# Side-chain swaps in a nanobody against an archaeal HPr domain-containing protein

Target, an HPr domain-containing protein from Archaea: MAISVRLCSGRTSFEVTTGIKIDLIKASGKLKAKVATRHILLLNYMGVDVSMYPSGRMLIKAQNEESSLKIAGYLLDELGLAEPPKT

Starting nanobody (both chains are numbered sequentially): QVQLVESGGGLVQAGGSLRLSCAASGNISRIYKMGWYRQTPGSQRELVATIFYLAGRYAGNTNYVDSVKGRFTISGDNAKNTVYLQMSSLKPEDTAVYYCNLKGYRPKSPEEISYWGQGTQVTVSS

The predicted pose of the binder on its target:
């Protein structure tokens, strides 16, 4: 599984390819979305605009690559899609 | 809490190779970056290499300090929650204590949390 981040659209957003499939209907029940369909979830998370897709692709309007990865991680954790905790 | 255990250090001749390991335990789902740093006596810790993680999984984005590019490779093994530093073409100036670092976050908080291992000694002889 390959995860990647790249700058898109004139340096206003970052594309994070997570490779983790997301049920957007289920996700919309856990996140406050501006727009929720089975094809796209549009939300503002901690002041950052995010477009989320069923494939696990996210477009994140953060300031840099590191912040975009943090936001993607926060969202996956909120959705219960992160790896289980290991003790 | 996250705990880090480094291993793989030791004495090696110049031009040789070592593979350092950093095994992580605890709730790693909140970790977004792992890295290797090194320190010699009387100096501050120096960044060596970093690798991004996303939701506890290896992200593949890596960065290196210029002095080790082409010689050191950072990689991850998600099944073992372990990050590696493969060191080759070692030079005496690579002699240092090598520390593993994990950077994480709390849910819904901008506050960064940093975890460090105890370090492993690497000594490169002429």
């Amino acid at each position: 599984m390959a995860i990647s981040v790249r700058l898109c659209s004139g340096r206003t957003s970052f594309e994070v390819t997570t490779g983790i499939k997301i049920d957007l209907i289920k996700a919309s029940g856990k996140l406050k979305a501006k727009v929720a369909t089975r094809h796209i979830l549009l939300l503002n998370y901690m002041g950052v605009d995010v477009s989320m897709y069923p494939s696990g692709r996210m477009l994140i309007k953060a300031q840099n690559e590191e912040s975009s990865l943090k936001i993607a991680g926060y969202l996956l954790d909120e959705l219960g899609l992160a790896e289980p905790p290991k003790t | 809490q996250v705990q880090l255990v480094e291993s793989g250090g030791g004495l090696v001749q110049a031009g040789g190779s070592l593979r350092l390991s950093c095994a992580a335990s605890g709730n790693i789902s909140r970790i977004y970056k792992m890295g290797w740093y090194r320190q010699t006596p009387g100096s501050q810790r120096e960044l060596v290499a970093t690798i991004f993680y996303l939701a506890g999984r290896y992200a593949g984005n890596t960065n290196y300090v210029d002095s080790v590019k082409g010689r050191f490779t950072i990689s991850g093994d998600n099944a073992k929650n372990t990050v590696y530093l493969q060191m080759s073409s070692l030079k005496p100036e690579d002699t240092a204590v090598y520390y593993c670092n994990l950077k994480g976050y709390r849910p819904k908080s901008p506050e960064e949390i940093s975890y460090w291992g105890q370090g492993t000694q690497v000594t490169v002889s002429s």

All structures here are modeled, so read every effect on binding as a prediction, not a measurement.

Mutant 1. Introducing Lys108→Arg in CDR3 is predicted to leave binding about the same. Lysine forms a salt bridge with the target's Glu78, whereas arginine keeps the charge but only grazes that residue. The bridge therefore seems to contribute little. The starting nanobody remains the template, the best design so far, on which the next mutant is built.

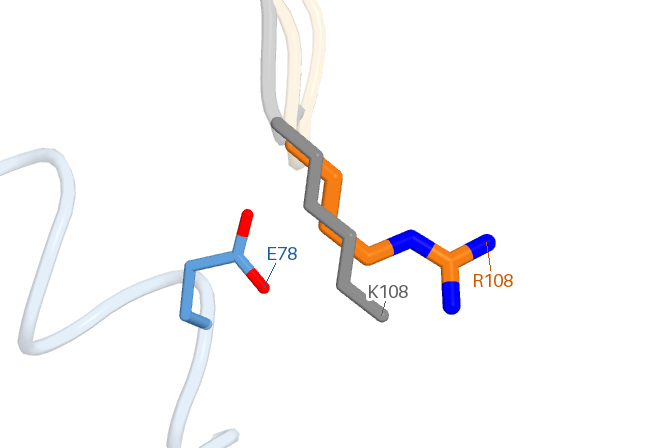
Lys108→Arg near target Glu78, with the old binder laid onto the new pose, the old side chain gray, the new one orange and target residues blue. The close-ups each come from a single predicted structure, whose polar contacts are dashed; the text goes by what most predictions agree on, which may be fewer bonds.

Mutant 2. For the Arg57→Val variant in CDR2, the predicted strength of binding shrinks. Arginine lies against the target's Met1, Ile3 and Ile20 and pairs its charge with Glu83. With valine, the nanobody cannot be placed reliably. A short, branched side chain may lack the reach for this hydrophobic patch. The template keeps Arg57.

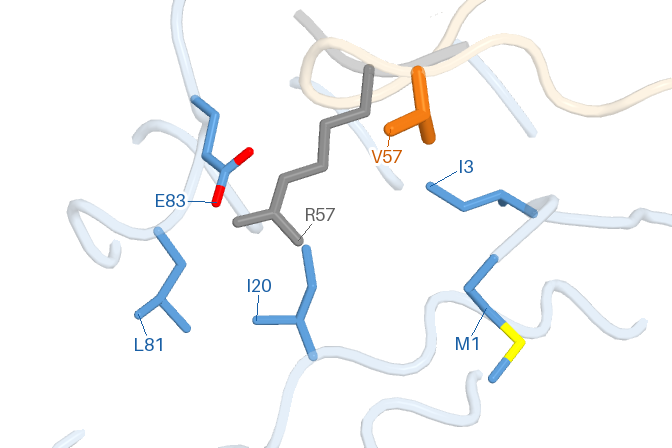
Arg57→Val with target Met1, Ile3, Ile20 and Glu83.

Mutant 3. It seems from the prediction that Leu54→Ser with Arg57→Val, both in CDR2, is very unfavorable to binding. Leu54 nestles among the target's Ile3, Thr18, Leu69, Ala72 and Leu76, a largely nonpolar pocket that serine would fill poorly. No dependable pose emerges. The drop exceeds that of Val57 alone, suggesting that serine adds harm in this combination. Neither swap is kept.

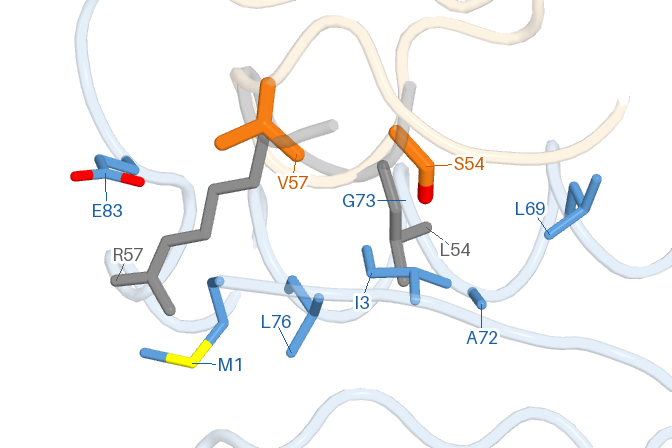
Leu54→Ser and Arg57→Val with target Ile3, Leu69, Leu76 and Glu83.

Mutant 4. What Arg57→Tyr produces in the model is essentially unaltered binding. Tyrosine still covers the target's Met1 and Ile3, though the Ile20 contact and the Glu83 salt bridge disappear. Set beside valine, this suggests that reaching the hydrophobic patch matters more than carrying a charge. The template is unchanged.

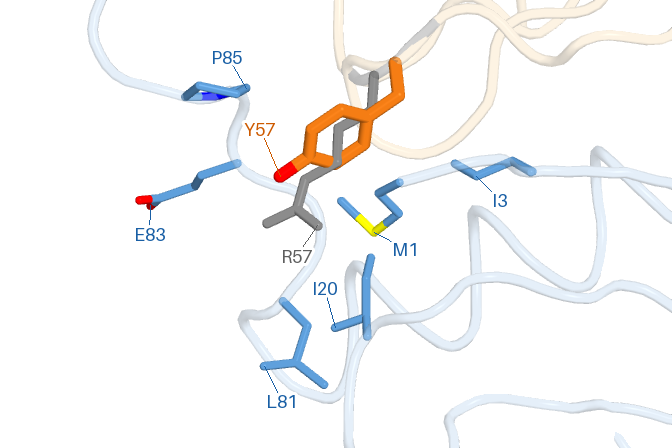
Arg57→Tyr with target Met1, Ile3, Ile20 and Glu83.

Mutant 5. The sequence containing Ser29→Phe and Ile31→Val, both in CDR1, is predicted to bind more tightly. Ser29 only brushes the target's Ala82 and Glu83, and Phe29 finds no lasting partner. Ile31 has no stable contact either, but Val31 settles against Lys70, Gly73 and Tyr74 on the target's helix. The pose shifts, and the binder's Tyr32 stops resting on target Glu66 and Lys70. Valine's fit is a plausible cause, but neither swap is tested alone. Both enter the template.

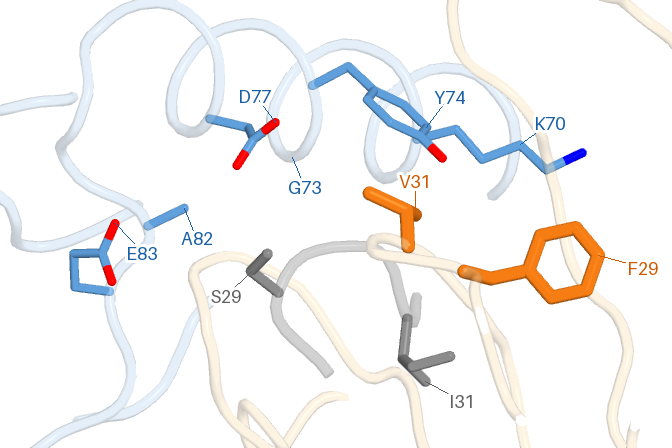
Ile31→Val and Ser29→Phe with target Lys70, Gly73, Tyr74, Ala82 and Glu83.

Mutant 6. Placed in the template, Val31→Leu impairs predicted binding. Leucine still meets the target's Lys70 and Tyr74 but loses Gly73, and the binder's Tyr105 gives up a hydrogen bond to target Glu66. Glycine leaves a shallow spot on a helix, and leucine's shape may suit it less well than valine's. Val31 stays.

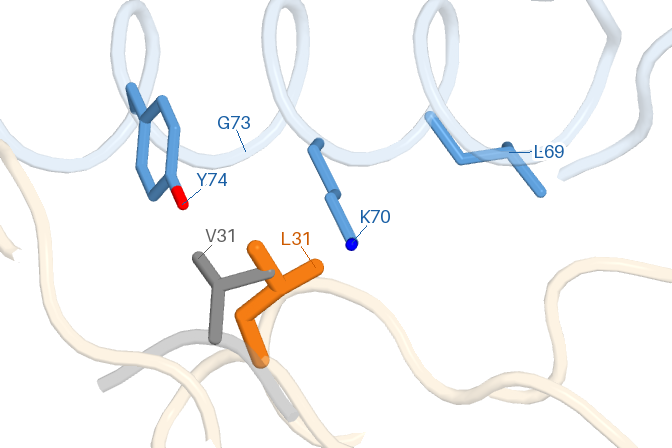
Val31→Leu with target Lys70, Gly73 and Tyr74.

Mutant 7. Introducing Arg57→Leu is expected to leave binding roughly intact. In the current template arginine leans on the target's Met1, and leucine touches Ile3 instead. Elsewhere the binder's Leu54 gains contact with target Leu69, while its Tyr105 loses hydrogen bonds. Like tyrosine, leucine extends farther than valine, which again points to reach over charge. The template retains arginine.

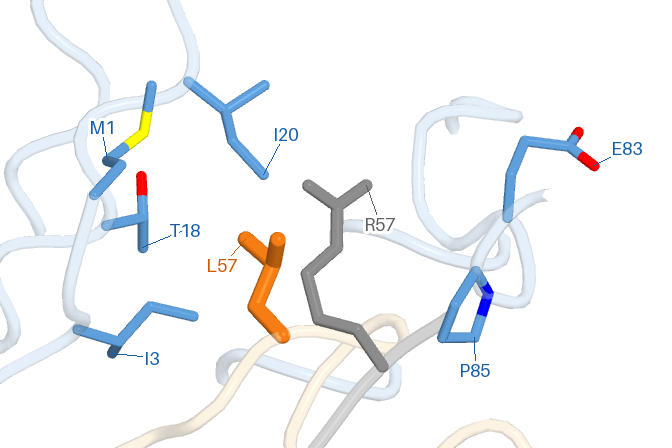
Arg57→Leu with target Met1, Ile3 and Ile20.

Mutant 8. For the variant with Phe52→Arg in CDR2 and Lys108→Val in CDR3, computed binding strength falls steeply. In the template, Phe52 rests across the target's Glu66, Leu69 and Lys70. Lys108 lies against target Tyr45 and Met46, with its backbone hydrogen bonded to Tyr45. The mutant has no trustworthy pose. Losing the flat ring, shortening the lysine, or both could be responsible. The swaps are discarded.

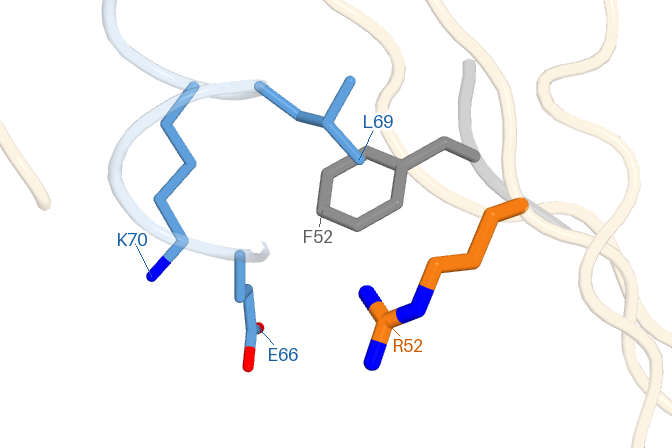
Phe52→Arg with target Glu66, Leu69 and Lys70.

Mutant 9. It seems that Tyr105→Thr, in CDR3, is unfavorable to modeled binding. Tyrosine spans the target's helix, hydrogen bonding to Glu66, lying along Lys70 and Tyr74, and bonding to Tyr74 through its backbone. Threonine manages only a hydrogen bond to Tyr74, probably because it is too short to cover the same surface. The template keeps Tyr105.

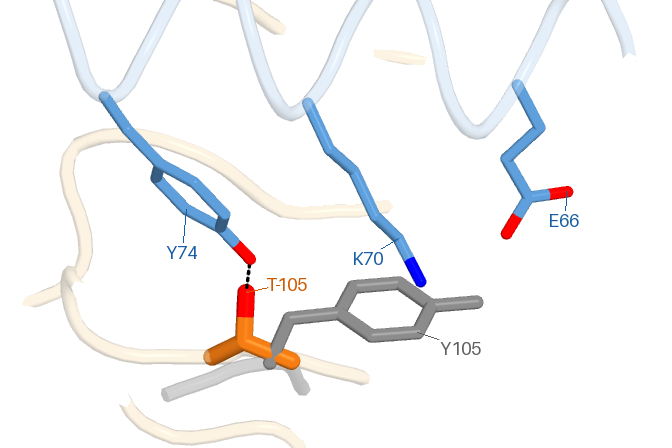
Tyr105→Thr with target Glu66, Lys70 and Tyr74.

Mutant 10. What Leu54→Asn with Tyr105→Met produces is much weaker predicted binding. The pair removes a leucine that touches the target's Ile3 and Gly73, along with the ring lying over Lys70 and Tyr74. An amide may fit poorly in the pocket, and methionine has neither a ring nor a hydroxyl. The pose is too uncertain to show new contacts, and the blame cannot be divided. Neither swap is carried forward.

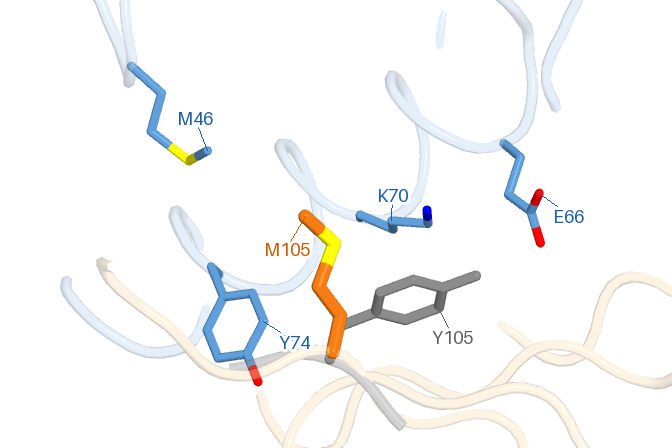
Tyr105→Met with target Glu66, Lys70 and Tyr74, the variant laid onto the earlier design's pose.

Mutant 11. The sequence containing Val31→His is predicted to bind about as tightly as the template. The pose shifts, and histidine leaves the target's Lys70 and Tyr74. It stays against Gly73 and hydrogen bonds to that residue's backbone and to Asp77. These polar contacts may repay the lost packing, a compensation that leucine's side chain cannot offer. The template keeps valine.

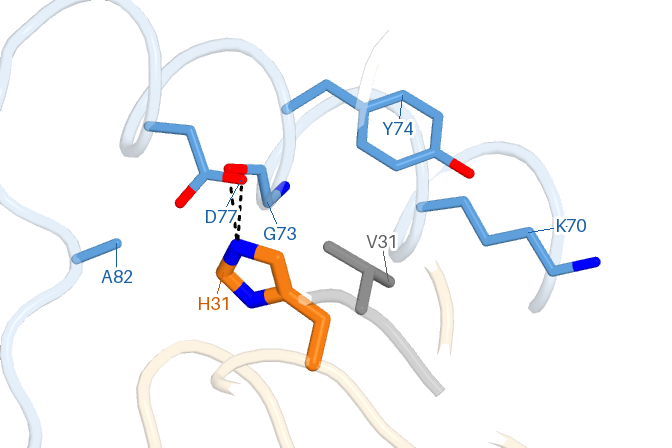
Val31→His with target Lys70, Gly73, Tyr74 and Asp77.

Mutant 12. Swapped into the template, Phe52→Tyr impairs computed binding. The added hydroxyl allows a hydrogen bond to the target's Glu66, and the ring still meets Glu66 and Leu69, but it leaves Lys70. The binder's Lys108 also stops resting on target Tyr45 and Met46. The new bond apparently does not make up for the packing it disturbs. Phe52 stays.

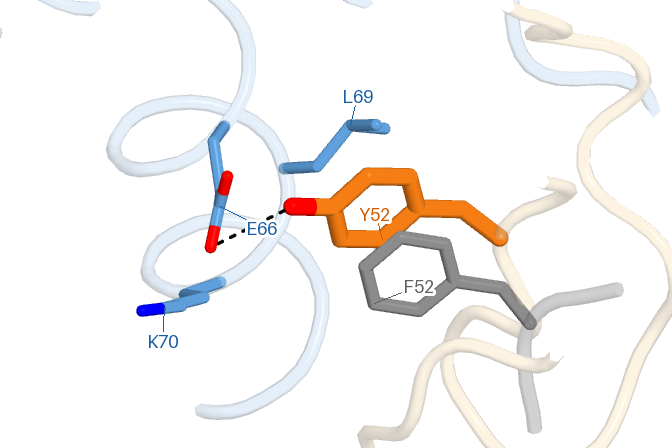
Phe52→Tyr with target Glu66, Leu69 and Lys70.

Mutant 13. Introducing Phe52→Asn is predicted to lower binding sharply. Asparagine hydrogen bonds to the target's Glu65, but of the surface the ring covered it holds only Leu69. The pose shifts, taking the binder's Val31 off target Lys70, Gly73 and Tyr74. Together with the tyrosine result, this suggests that a plain nonpolar ring seats the nanobody better than a polar group does. The swap is dropped.

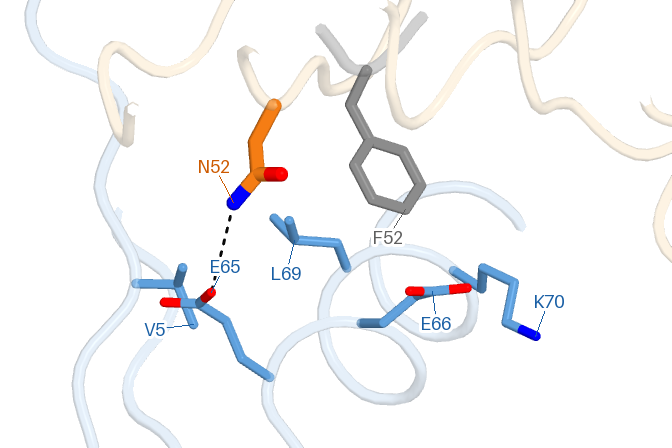
Phe52→Asn with target Glu65, Glu66, Leu69 and Lys70.

Mutant 14. For the Leu54→Thr variant, the predicted strength of binding grows. Leucine touches the target's Ile3 and Gly73. Threonine sits against Ile3 and Leu69 and hydrogen bonds to the backbone of Leu69 and Gly73. Nearby, framework Gly60 of the binder gains a backbone-to-backbone hydrogen bond with target Ile3. Threonine may suit the pocket because it pairs a hydroxyl with a methyl group, which serine and asparagine lack, though those were tried only alongside other swaps. Thr54 joins the template.

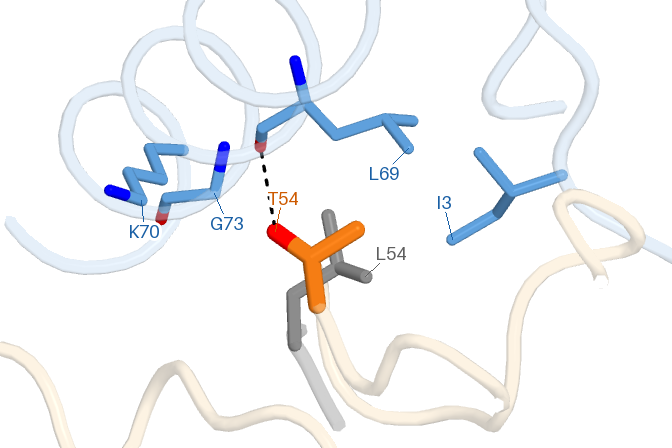
Leu54→Thr with target Ile3, Leu69 and Gly73.

Mutant 15. It seems that Tyr105→Leu is strongly unfavorable to predicted binding. In this template, tyrosine lies along the target's Lys70 and bonds to Tyr74 through its backbone, while leucine merely rests on Tyr74. The binder's Glu112 also comes close to target Glu66, a pairing of like charges. As with threonine, coverage of Lys70 is lost, so the long aromatic side chain appears to matter more than hydrophobicity alone. Tyr105 stays.

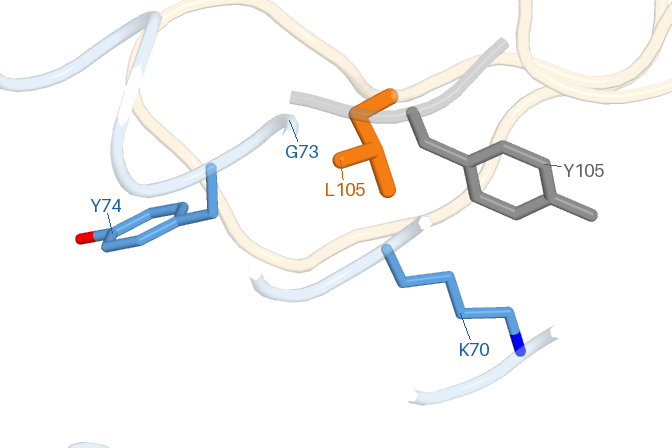
Tyr105→Leu with target Lys70, Gly73 and Tyr74, the old binder laid onto the new pose.

Mutant 16. What Ala55→Gly in CDR2 produces is tighter binding in the model. Alanine only skims the target's Ile3, Ile20, Gly73, Leu76 and Ala82, and glycine's contacts are just as light, so they do not explain the gain. Removing the methyl group may let the loop settle differently: the binder's Arg57 now hydrogen bonds to the backbone of target Glu83 and rests on Pro85. Gly55 enters the template.

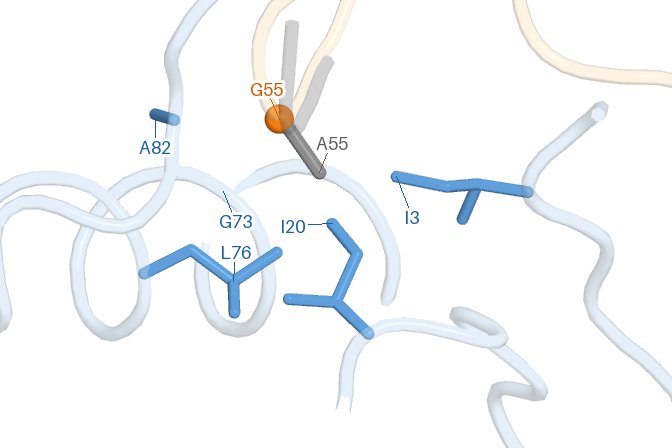
Ala55→Gly with target Ile3, Ile20, Gly73, Leu76 and Ala82.

The best design overall carries Ser29→Phe, Ile31→Val, Leu54→Thr and Ala55→Gly. It is predicted to bind far better than the starting nanobody, and its interface is modeled with confidence.

Final sequence: QVQLVESGGGLVQAGGSLRLSCAASGNIFRVYKMGWYRQTPGSQRELVATIFYTGGRYAGNTNYVDSVKGRFTISGDNAKNTVYLQMSSLKPEDTAVYYCNLKGYRPKSPEEISYWGQGTQVTVSS

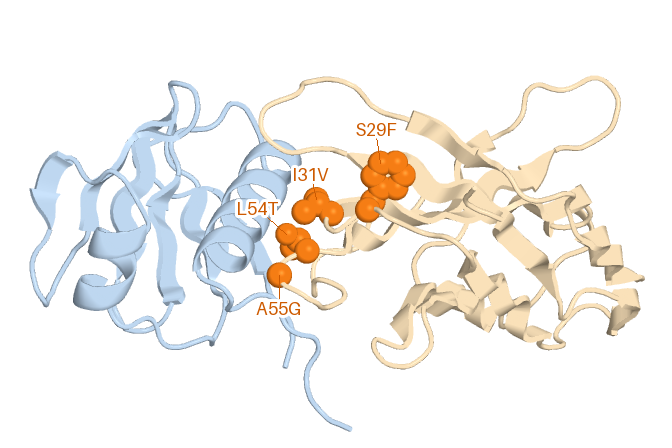
The whole final complex, with the target pale blue, the binder pale orange and the side chains that differ from the start as orange spheres.

For this target, the predictions favor a binder that covers the helix face from Glu66 to Asp77 and the neighboring pocket around Ile3. On the helix, they favor phenylalanine at binder position 52, over target Glu66, Leu69 and Lys70, and tyrosine at 105, beside target Lys70 and Tyr74. Compact valine suits position 31, with histidine a comparable alternative. The binder's Arg30 and Lys33 form salt bridges with target Asp77 and Glu66, though neither is tested by a swap.

Around the pocket, the predictions favor threonine at binder position 54, which combines nonpolar contact with hydrogen bonds to the target's backbone, and glycine at 55. Position 57 appears to need reach more than charge, accepting arginine, tyrosine or leucine, while 108 tolerates lysine or arginine.

They argue against leucine at 31, tyrosine or asparagine at 52, valine at 57, and threonine or leucine at 105. A new hydrogen bond is a doubtful bargain when it costs the binder its close fit along the helix.